# Side-chain choices in a minibinder for an AraC/XylS-type protein

The target, an HTH araC/xylS-type domain-containing protein: MELEYHPHLVPNIFLFVDRKCYPDWKIQKSRIGFHDLTFVVEGRANYYIDGKKFAVEAGDLVYVPGGSVREAHTCKESPMHAYPFNFFWAEPHNYIRLPFGVVTKKLITKEILAYIREFNLVWMNKQPFYMIHARALFELILHRLLRCMHRQTTMQMGPRIKKLTAFIEEHYAEDLTLNDFAEQLNLHPVYLGKLFKLNTGSTYKEYLQRVRVNNAEIMLATGNCTVTEAAECCGFYDLSYFSKVFKESKGYPPSAIKRH

The starting minibinder, 91 residues long: SKPMSPGAQDLWDLLNQENKDALRQFIREETGGEGFDVEDIVRAAAEFLHQNFGSEIKQAQDQPPEEFQKYLHDMFEQAIRAEIAQARARR

In silico complex, binder last:
Amino acid sequence: MELEYHPHLVPNIFLFVDRKCYPDWKIQKSRIGFHDLTFVVEGRANYYIDGKKFAVEAGDLVYVPGGSVREAHTCKESPMHAYPFNFFWAEPHNYIRLPFGVVTKKLITKEILAYIREFNLVWMNKQPFYMIHARALFELILHRLLRCMHRQTTMQMGPRIKKLTAFIEEHYAEDLTLNDFAEQLNLHPVYLGKLFKLNTGSTYKEYLQRVRVNNAEIMLATGNCTVTEAAECCGFYDLSYFSKVFKESKGYPPSAIKRH
Amino acid sequence: SKPMSPGAQDLWDLLNQENKDALRQFIREETGGEGFDVEDIVRAAAEFLHQNFGSEIKQAQDQPPEEFQKYLHDMFEQAIRAEIAQARARR
Repeated sequence: MELEYHPHLVPNIFLFVDRKCYPDWKIQKSRIGFHDLTFVVEGRANYYIDGKKFAVEAGDLVYVPGGSVREAHTCKESPMHAYPFNFFWAEPHNYIRLPFGVVTKKLITKEILAYIREFNLVWMNKQPFYMIHARALFELILHRLLRCMHRQTTMQMGPRIKKLTAFIEEHYAEDLTLNDFAEQLNLHPVYLGKLFKLNTGSTYKEYLQRVRVNNAEIMLATGNCTVTEAAECCGFYDLSYFSKVFKESKGYPPSAIKRH
Repeated sequence: SKPMSPGAQDLWDLLNQENKDALRQFIREETGGEGFDVEDIVRAAAEFLHQNFGSEIKQAQDQPPEEFQKYLHDMFEQAIRAEIAQARARR
């Protein structure tokens, strides 16, 4: 994610409220220059962001990045209760966006709400050094949101990566590239590579190579084949390379395996 | 130099004169020598509050007058700080 490359990113919170909407509450249509991150705890509202309608309810995180045209109104029958944070990233980083859509479900945990309640007390009381305390709490909130999103994304992609590894284990001898799988999954190859390593502990290349070597070892131990034949059957076309990789993986050369 | 929208003007006019003067002086002190137009910052802050907090501010008028003036002054000061920060970033 883009935020991992900006470890010195500083949020300057300029406005926060405990927003308990009455039935005719609204935000008038305007283009905002700040980032709006809103935690909905009760009720319902409709947000209109760059002309698109987003229905919002309790448990939702609402994110409106700077530059957006924003308008909203609450549902009269079930008025919204929410905690909006309006902030800028310190220059020159205000262009940076959080990795959320306009509405995100199931990111607001009890721990996050506890930080928000503490933030509210700090913000209302304005004791000496409160701005430092408030920023620290907001950064903890952001950290928890990002960790929850990362966990959800990793879990959602886990089954796809598992299917991919099963496919590799059946088709390892074929000329298969990470780019081929990225095309099939409609993902960027660099992104798929990162997901693969996160889910398996190995890069795609390392995984494929390990599968090929393991199967070559089995063929040599049990079959009536030469070292060259085993290498070729397992997708190696350079015997010197195969021997090197086999020895690195197994600790002995392929020629050391005795046939029965 | 642009006139405020009627709603923004209404919010600004809820401030007493002492607070209007204090907020203008706050802007001069915060931006001294930087060439920002005090009235442009006031207008932008009032428009922000009208668009994002207008209904909430009208509800808050039920407070005793001194408490409402303090509340409204705080809201304008926060909006002014945001506008100054944005104006600096555009340079």

The modelled site had a hydrophobic patch, formed by target Phe14, Leu15, Val17, Phe34 and Phe88, and a more polar region around target Arg19, Tyr22 and Gln28. Binder helix 3 spanned both, while helix 4 touched the patch. All structures and effects on binding described here were predicted computationally, not measured in a laboratory.

Each mutant was built on and compared with the current lead, initially the starting design.

## Helix 3 around target Arg19

N52M+E56L replaced binder Asn52, which hydrogen-bonded to target Arg19 and Arg70, and binder Glu56, which formed a salt bridge with Arg19. The mutant came out far behind in the prediction. It could not be placed reliably on the target, perhaps because hydrophobic side chains made poor partners for the arginines.

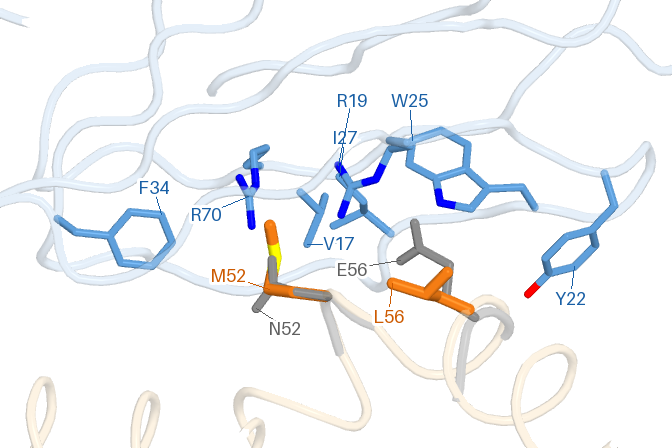
N52M+E56L laid onto the earlier pose near target Arg19 and Arg70, with old side chains gray, new ones orange and target residues blue. These views use one predicted model apiece and draw its polar contacts as dashes; only those that persist from model to model count as bonds in the text.

S55M enlarged a binder serine that grazed target Tyr22 and Lys26. It was predicted to weaken binding. No dependable binding arrangement emerged; methionine may have been too long to fit beside this loop.

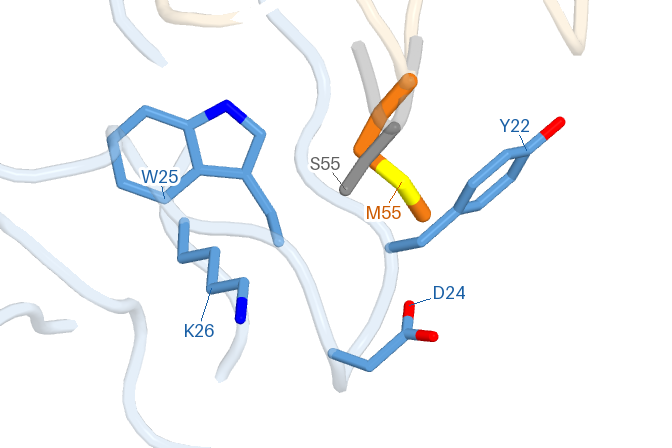
S55M beside target Tyr22, Trp25 and Lys26.

E56K reversed the charge of binder Glu56, the partner of target Arg19. This was expected to hurt badly. The binder's placement became uncertain, plausibly because a salt bridge gave way to repulsion between positive charges.

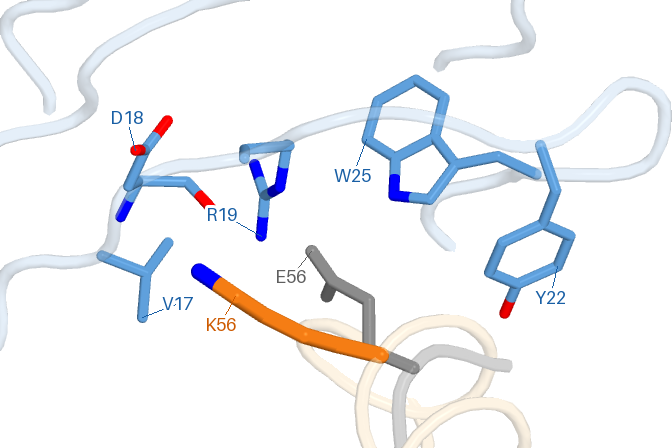
E56K laid onto the earlier pose, near target Arg19 and Trp25.

F53W widened the ring of binder Phe53, which rested against target Leu15 and Val17. Predicted binding fell sharply. The model found no convincing fit, suggesting too little room for tryptophan, and the starting design remained the current lead.

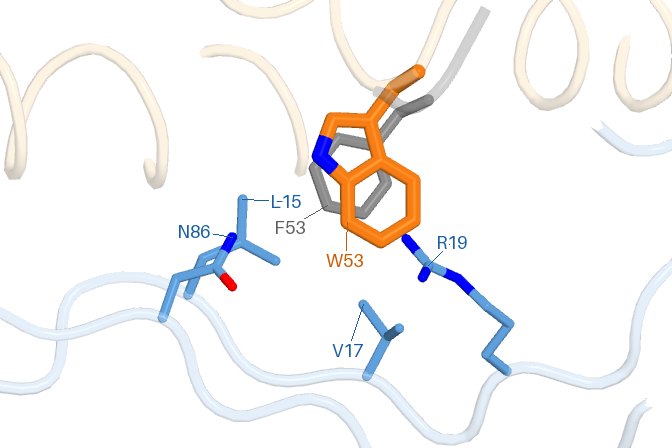
F53W with target Leu15, Val17 and Asn86.

E56D+A82K shortened the binder's acid facing target Arg19 and replaced its alanine against target Phe14. The pair came out far ahead in the prediction and became the current lead. Binder Asp56 kept the salt bridge and added a hydrogen bond to target Trp25, while binder Lys82 reached target Phe14 and Phe88. Binder Ser55, Gln59 and Asp62 gained hydrogen bonds to the target loop spanning Lys20 to Lys26. The shorter acid may have drawn helix 3 closer, although neither mutation was tested alone.

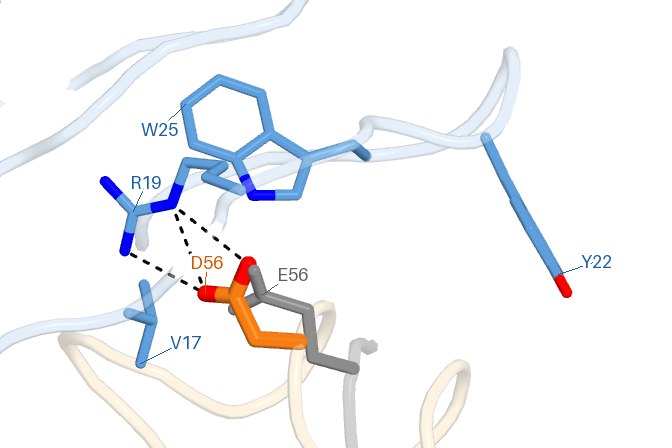
E56D with target Arg19, Tyr22 and Trp25.

## The aromatic patch and the Tyr22 loop

K82Y put a ring where binder Lys82 lay against target Phe14 and Phe88. It was predicted to strengthen binding and was carried forward. The tyrosine also reached target Phe34, probably suiting this aromatic cluster better than a charged chain did. Binder Gln78 traded a hydrogen bond with target Tyr130 for contact with target Trp123.

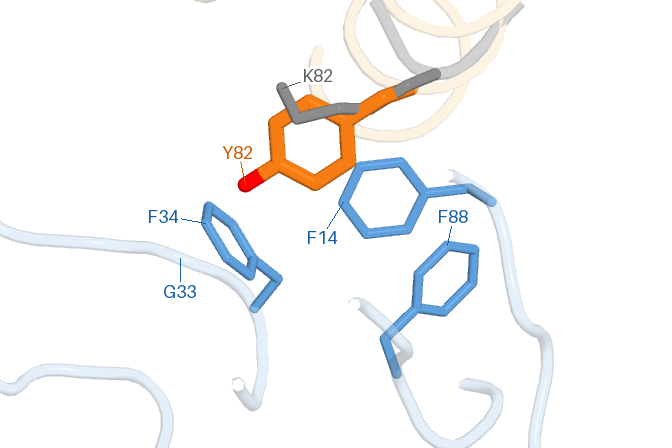
K82Y among target Phe14, Phe34 and Phe88.

Q59L removed the amide of binder Gln59, which hydrogen-bonded to the target backbone at Lys20 and Tyr22. The prediction put it far behind the current lead. Leucine still touched Tyr22 but could not make those bonds, and binder Ser55 and Asp56 lost their hydrogen bonds to the loop too. These polar contacts seemed to depend on one another.

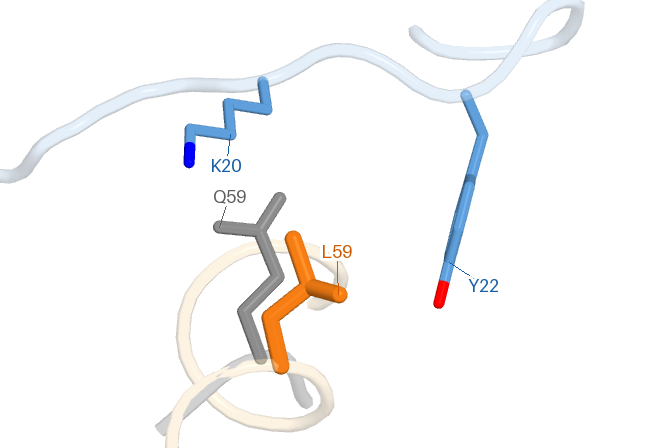
Q59L near target Lys20 and Tyr22, with the old binder laid onto the new pose.

## Along helix 4

D74E lengthened binder Asp74, which formed a salt bridge with target Lys126. Expected binding was about the same, and the aspartate stayed. Glutamate only brushed the lysine, so that bridge probably contributed little.

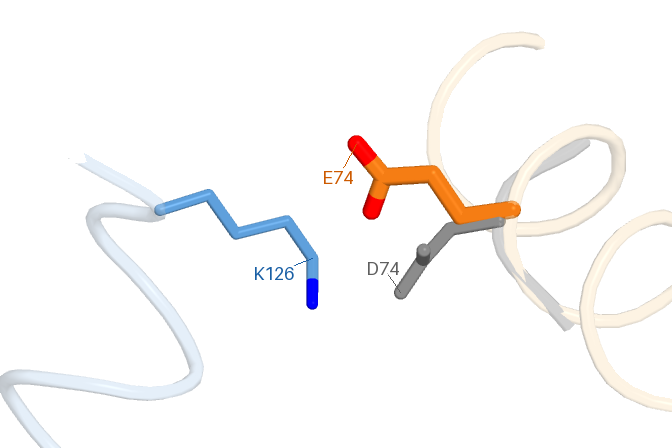
D74E opposite target Lys126.

Q78F placed an aromatic ring where binder Gln78 contacted target Leu15 and Trp123. The mutation was expected to hurt. The ring added contact with target Phe14, but binder His50 and Asn52 lost hydrogen bonds and binder Met75 left target Val17. Extra bulk here may have shifted the rest of the interface.

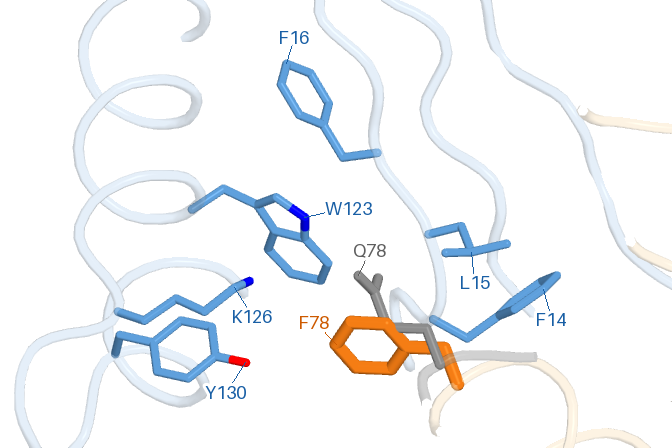
Q78F among target Phe14, Leu15 and Trp123.

M75V+Y82V trimmed binder Met75, which lay on target Leu15 and Val17, and binder Tyr82 in the aromatic cluster. The mutant drew roughly level in the prediction and was not kept. Val75 retained only target Leu15, and Val82 only target Phe88. Binder Phe53 picked up target Phe14 and Phe34, possibly compensating.

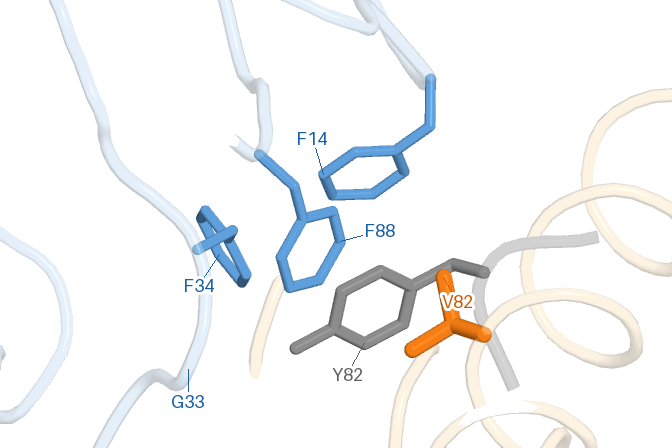
Y82V with target Phe14, Phe34 and Phe88.

## The contact face of helix 3

F53Y+D56E added a hydroxyl to binder Phe53, over target Leu15 and Val17, and lengthened binder Asp56, the partner of target Arg19 and Trp25. Together they were predicted to weaken binding greatly. Both residues kept their partners, and the tyrosine even hydrogen-bonded to target Asn86, but binder Gln59 lost part of its hold on the loop. Either larger side chain could have displaced the helix.

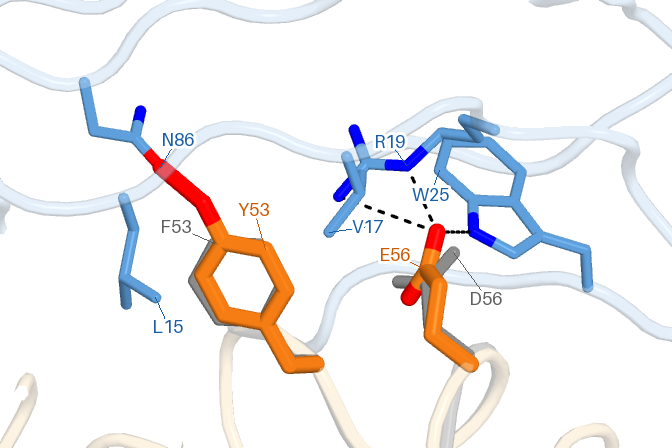
F53Y+D56E with target Leu15, Arg19, Trp25 and Asn86.

H50Y+S55M changed binder His50, hydrogen-bonded to target Gln28, and binder Ser55, which touched target Trp25 and bonded to the Lys26 backbone. This mutant fell far behind in the prediction. Both hydrogen bonds disappeared, and methionine lay against target Asp24 and Trp25. Crowding at position 55 would fit the result for S55M alone, though the tyrosine may have contributed.

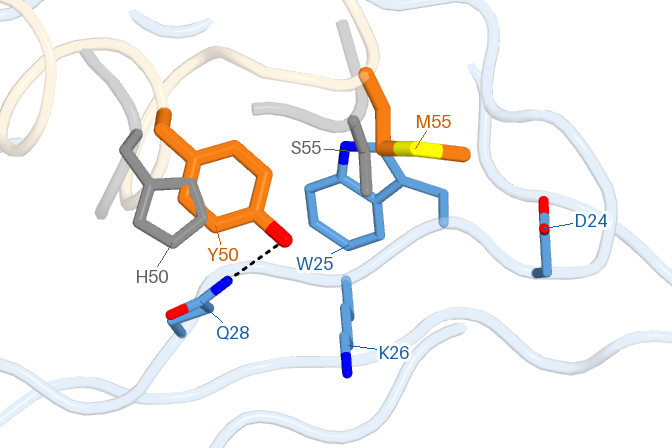
H50Y+S55M beside target Asp24, Trp25, Lys26 and Gln28.

## Around target Phe14 and Leu15

F48W+F53V enlarged binder Phe48, which covered target Phe14, Leu15 and Phe34, and shrank binder Phe53, over target Leu15 and Val17. Predicted binding hardly moved, so the current lead stood. Binder Trp48 kept the same partners, while Val53 reached only Leu15. The patch apparently tolerated some redistribution of hydrophobic bulk.

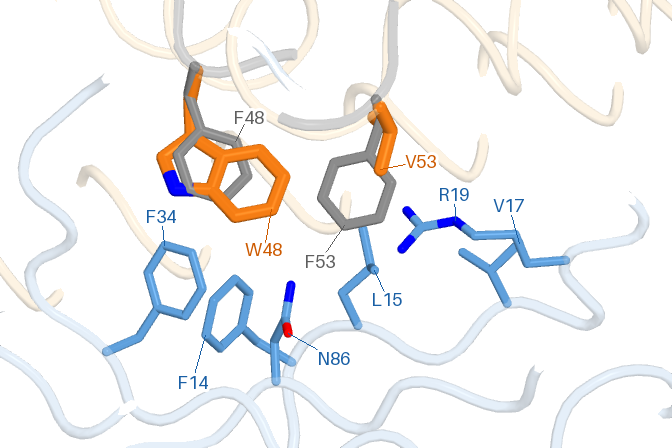
F48W+F53V over target Phe14, Leu15, Val17 and Phe34.

Q78G removed the binder side chain lying against target Leu15 and Trp123. It came out far ahead in the prediction and became the current lead. Glycine itself made little contact, but binder Lys70 gained a hydrogen bond to the backbone of target Met124, binder His50 a backbone hydrogen bond with target Gln28, and binder Tyr82 a contact with target Gly33. Taken with Q78F, this suggested that less bulk let helix 4 settle closer, outweighing glycine's usual cost in a helix.

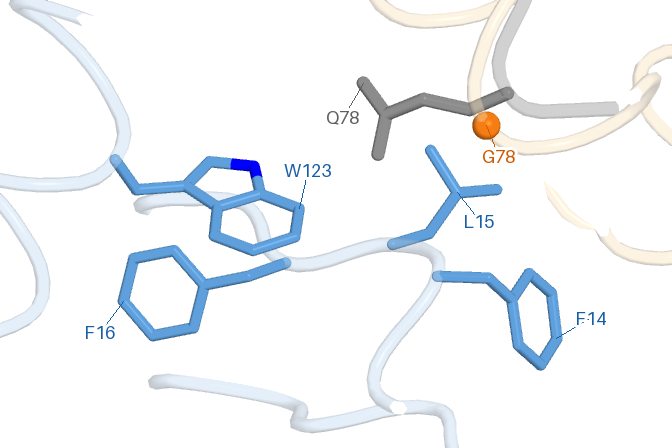
Q78G near target Phe14, Leu15 and Trp123.

## Polar contacts along the target's loops

S55A+Q59V removed the binder groups that hydrogen-bonded to the target backbone at Lys26, Lys20 and Tyr22. The pair was expected to hurt. Alanine still touched target Trp25 and valine target Tyr22, but the backbone bonds were gone, as was the bond from binder Asp56 to Trp25. Nonpolar contact seemed an inadequate substitute.

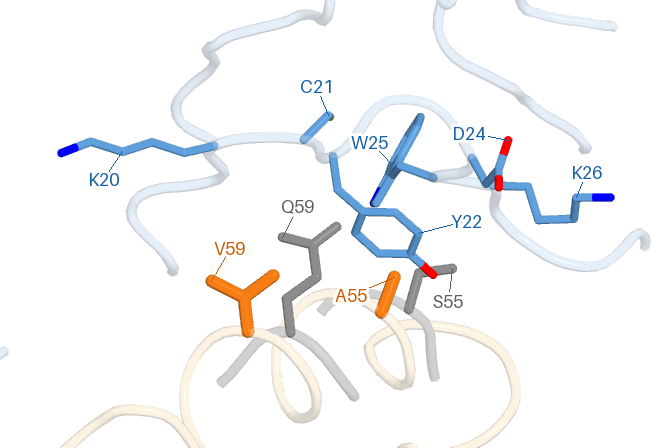
S55A+Q59V along target Lys20, Tyr22, Trp25 and Lys26.

H50T+K70S replaced binder His50 and Lys70, hydrogen-bonded to target Gln28 and Met124 respectively. The prediction was essentially unchanged, and neither mutation was kept. Threonine only skimmed Gln28 and serine had no consistent partner, so those bonds appeared dispensable.

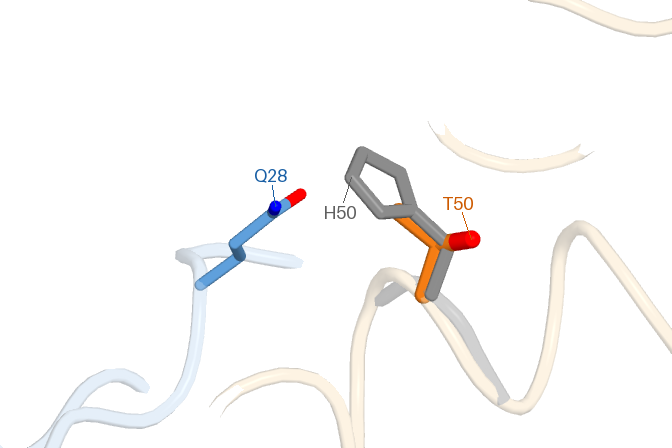
H50T next to target Gln28.

N52I+D56W altered binder Asn52, which touched target Phe34 and bonded to Arg70, and binder Asp56, paired with target Arg19 and Trp25. It was predicted to weaken binding severely. The complex could not be modelled with confidence, plausibly because both arginines lost polar partners and tryptophan added bulk.

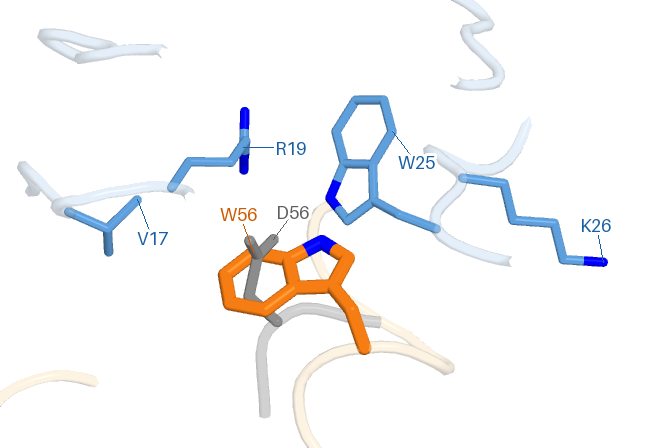
D56W laid onto the earlier pose, near target Arg19 and Trp25.

## The whole interface

The best design of the series carried E56D+Q78G+A82Y and came out far ahead of the start in the prediction, with a confidently modelled interface.

Its sequence: SKPMSPGAQDLWDLLNQENKDALRQFIREETGGEGFDVEDIVRAAAEFLHQNFGSDIKQAQDQPPEEFQKYLHDMFEGAIRYEIAQARARR

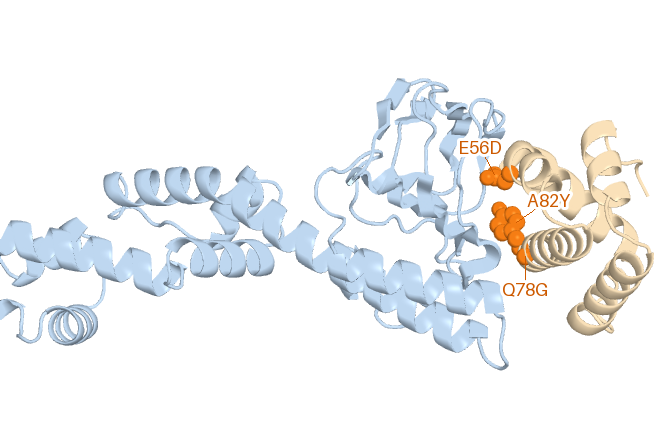
The final complex, with the target pale blue, the binder pale orange and side chains that differ from the start as orange spheres.

The predictions favored a binder that covered the target's hydrophobic patch with Phe48, Phe53, Met75 and Tyr82, and left room at position 78 with glycine. Some hydrophobic substitutions were tolerated in pairs, and binder positions 50, 70 and 74 accepted certain changes with little effect.

The polar region was more demanding. There the predictions favored binder Asp56 against target Arg19 and Trp25, binder Asn52 facing target Arg70, and binder Ser55 and Gln59 hydrogen-bonding to the target's loop backbone. They argued against hydrophobic replacements in that network, a positive charge at binder position 56, rings larger than phenylalanine at 53, and bulk at 78.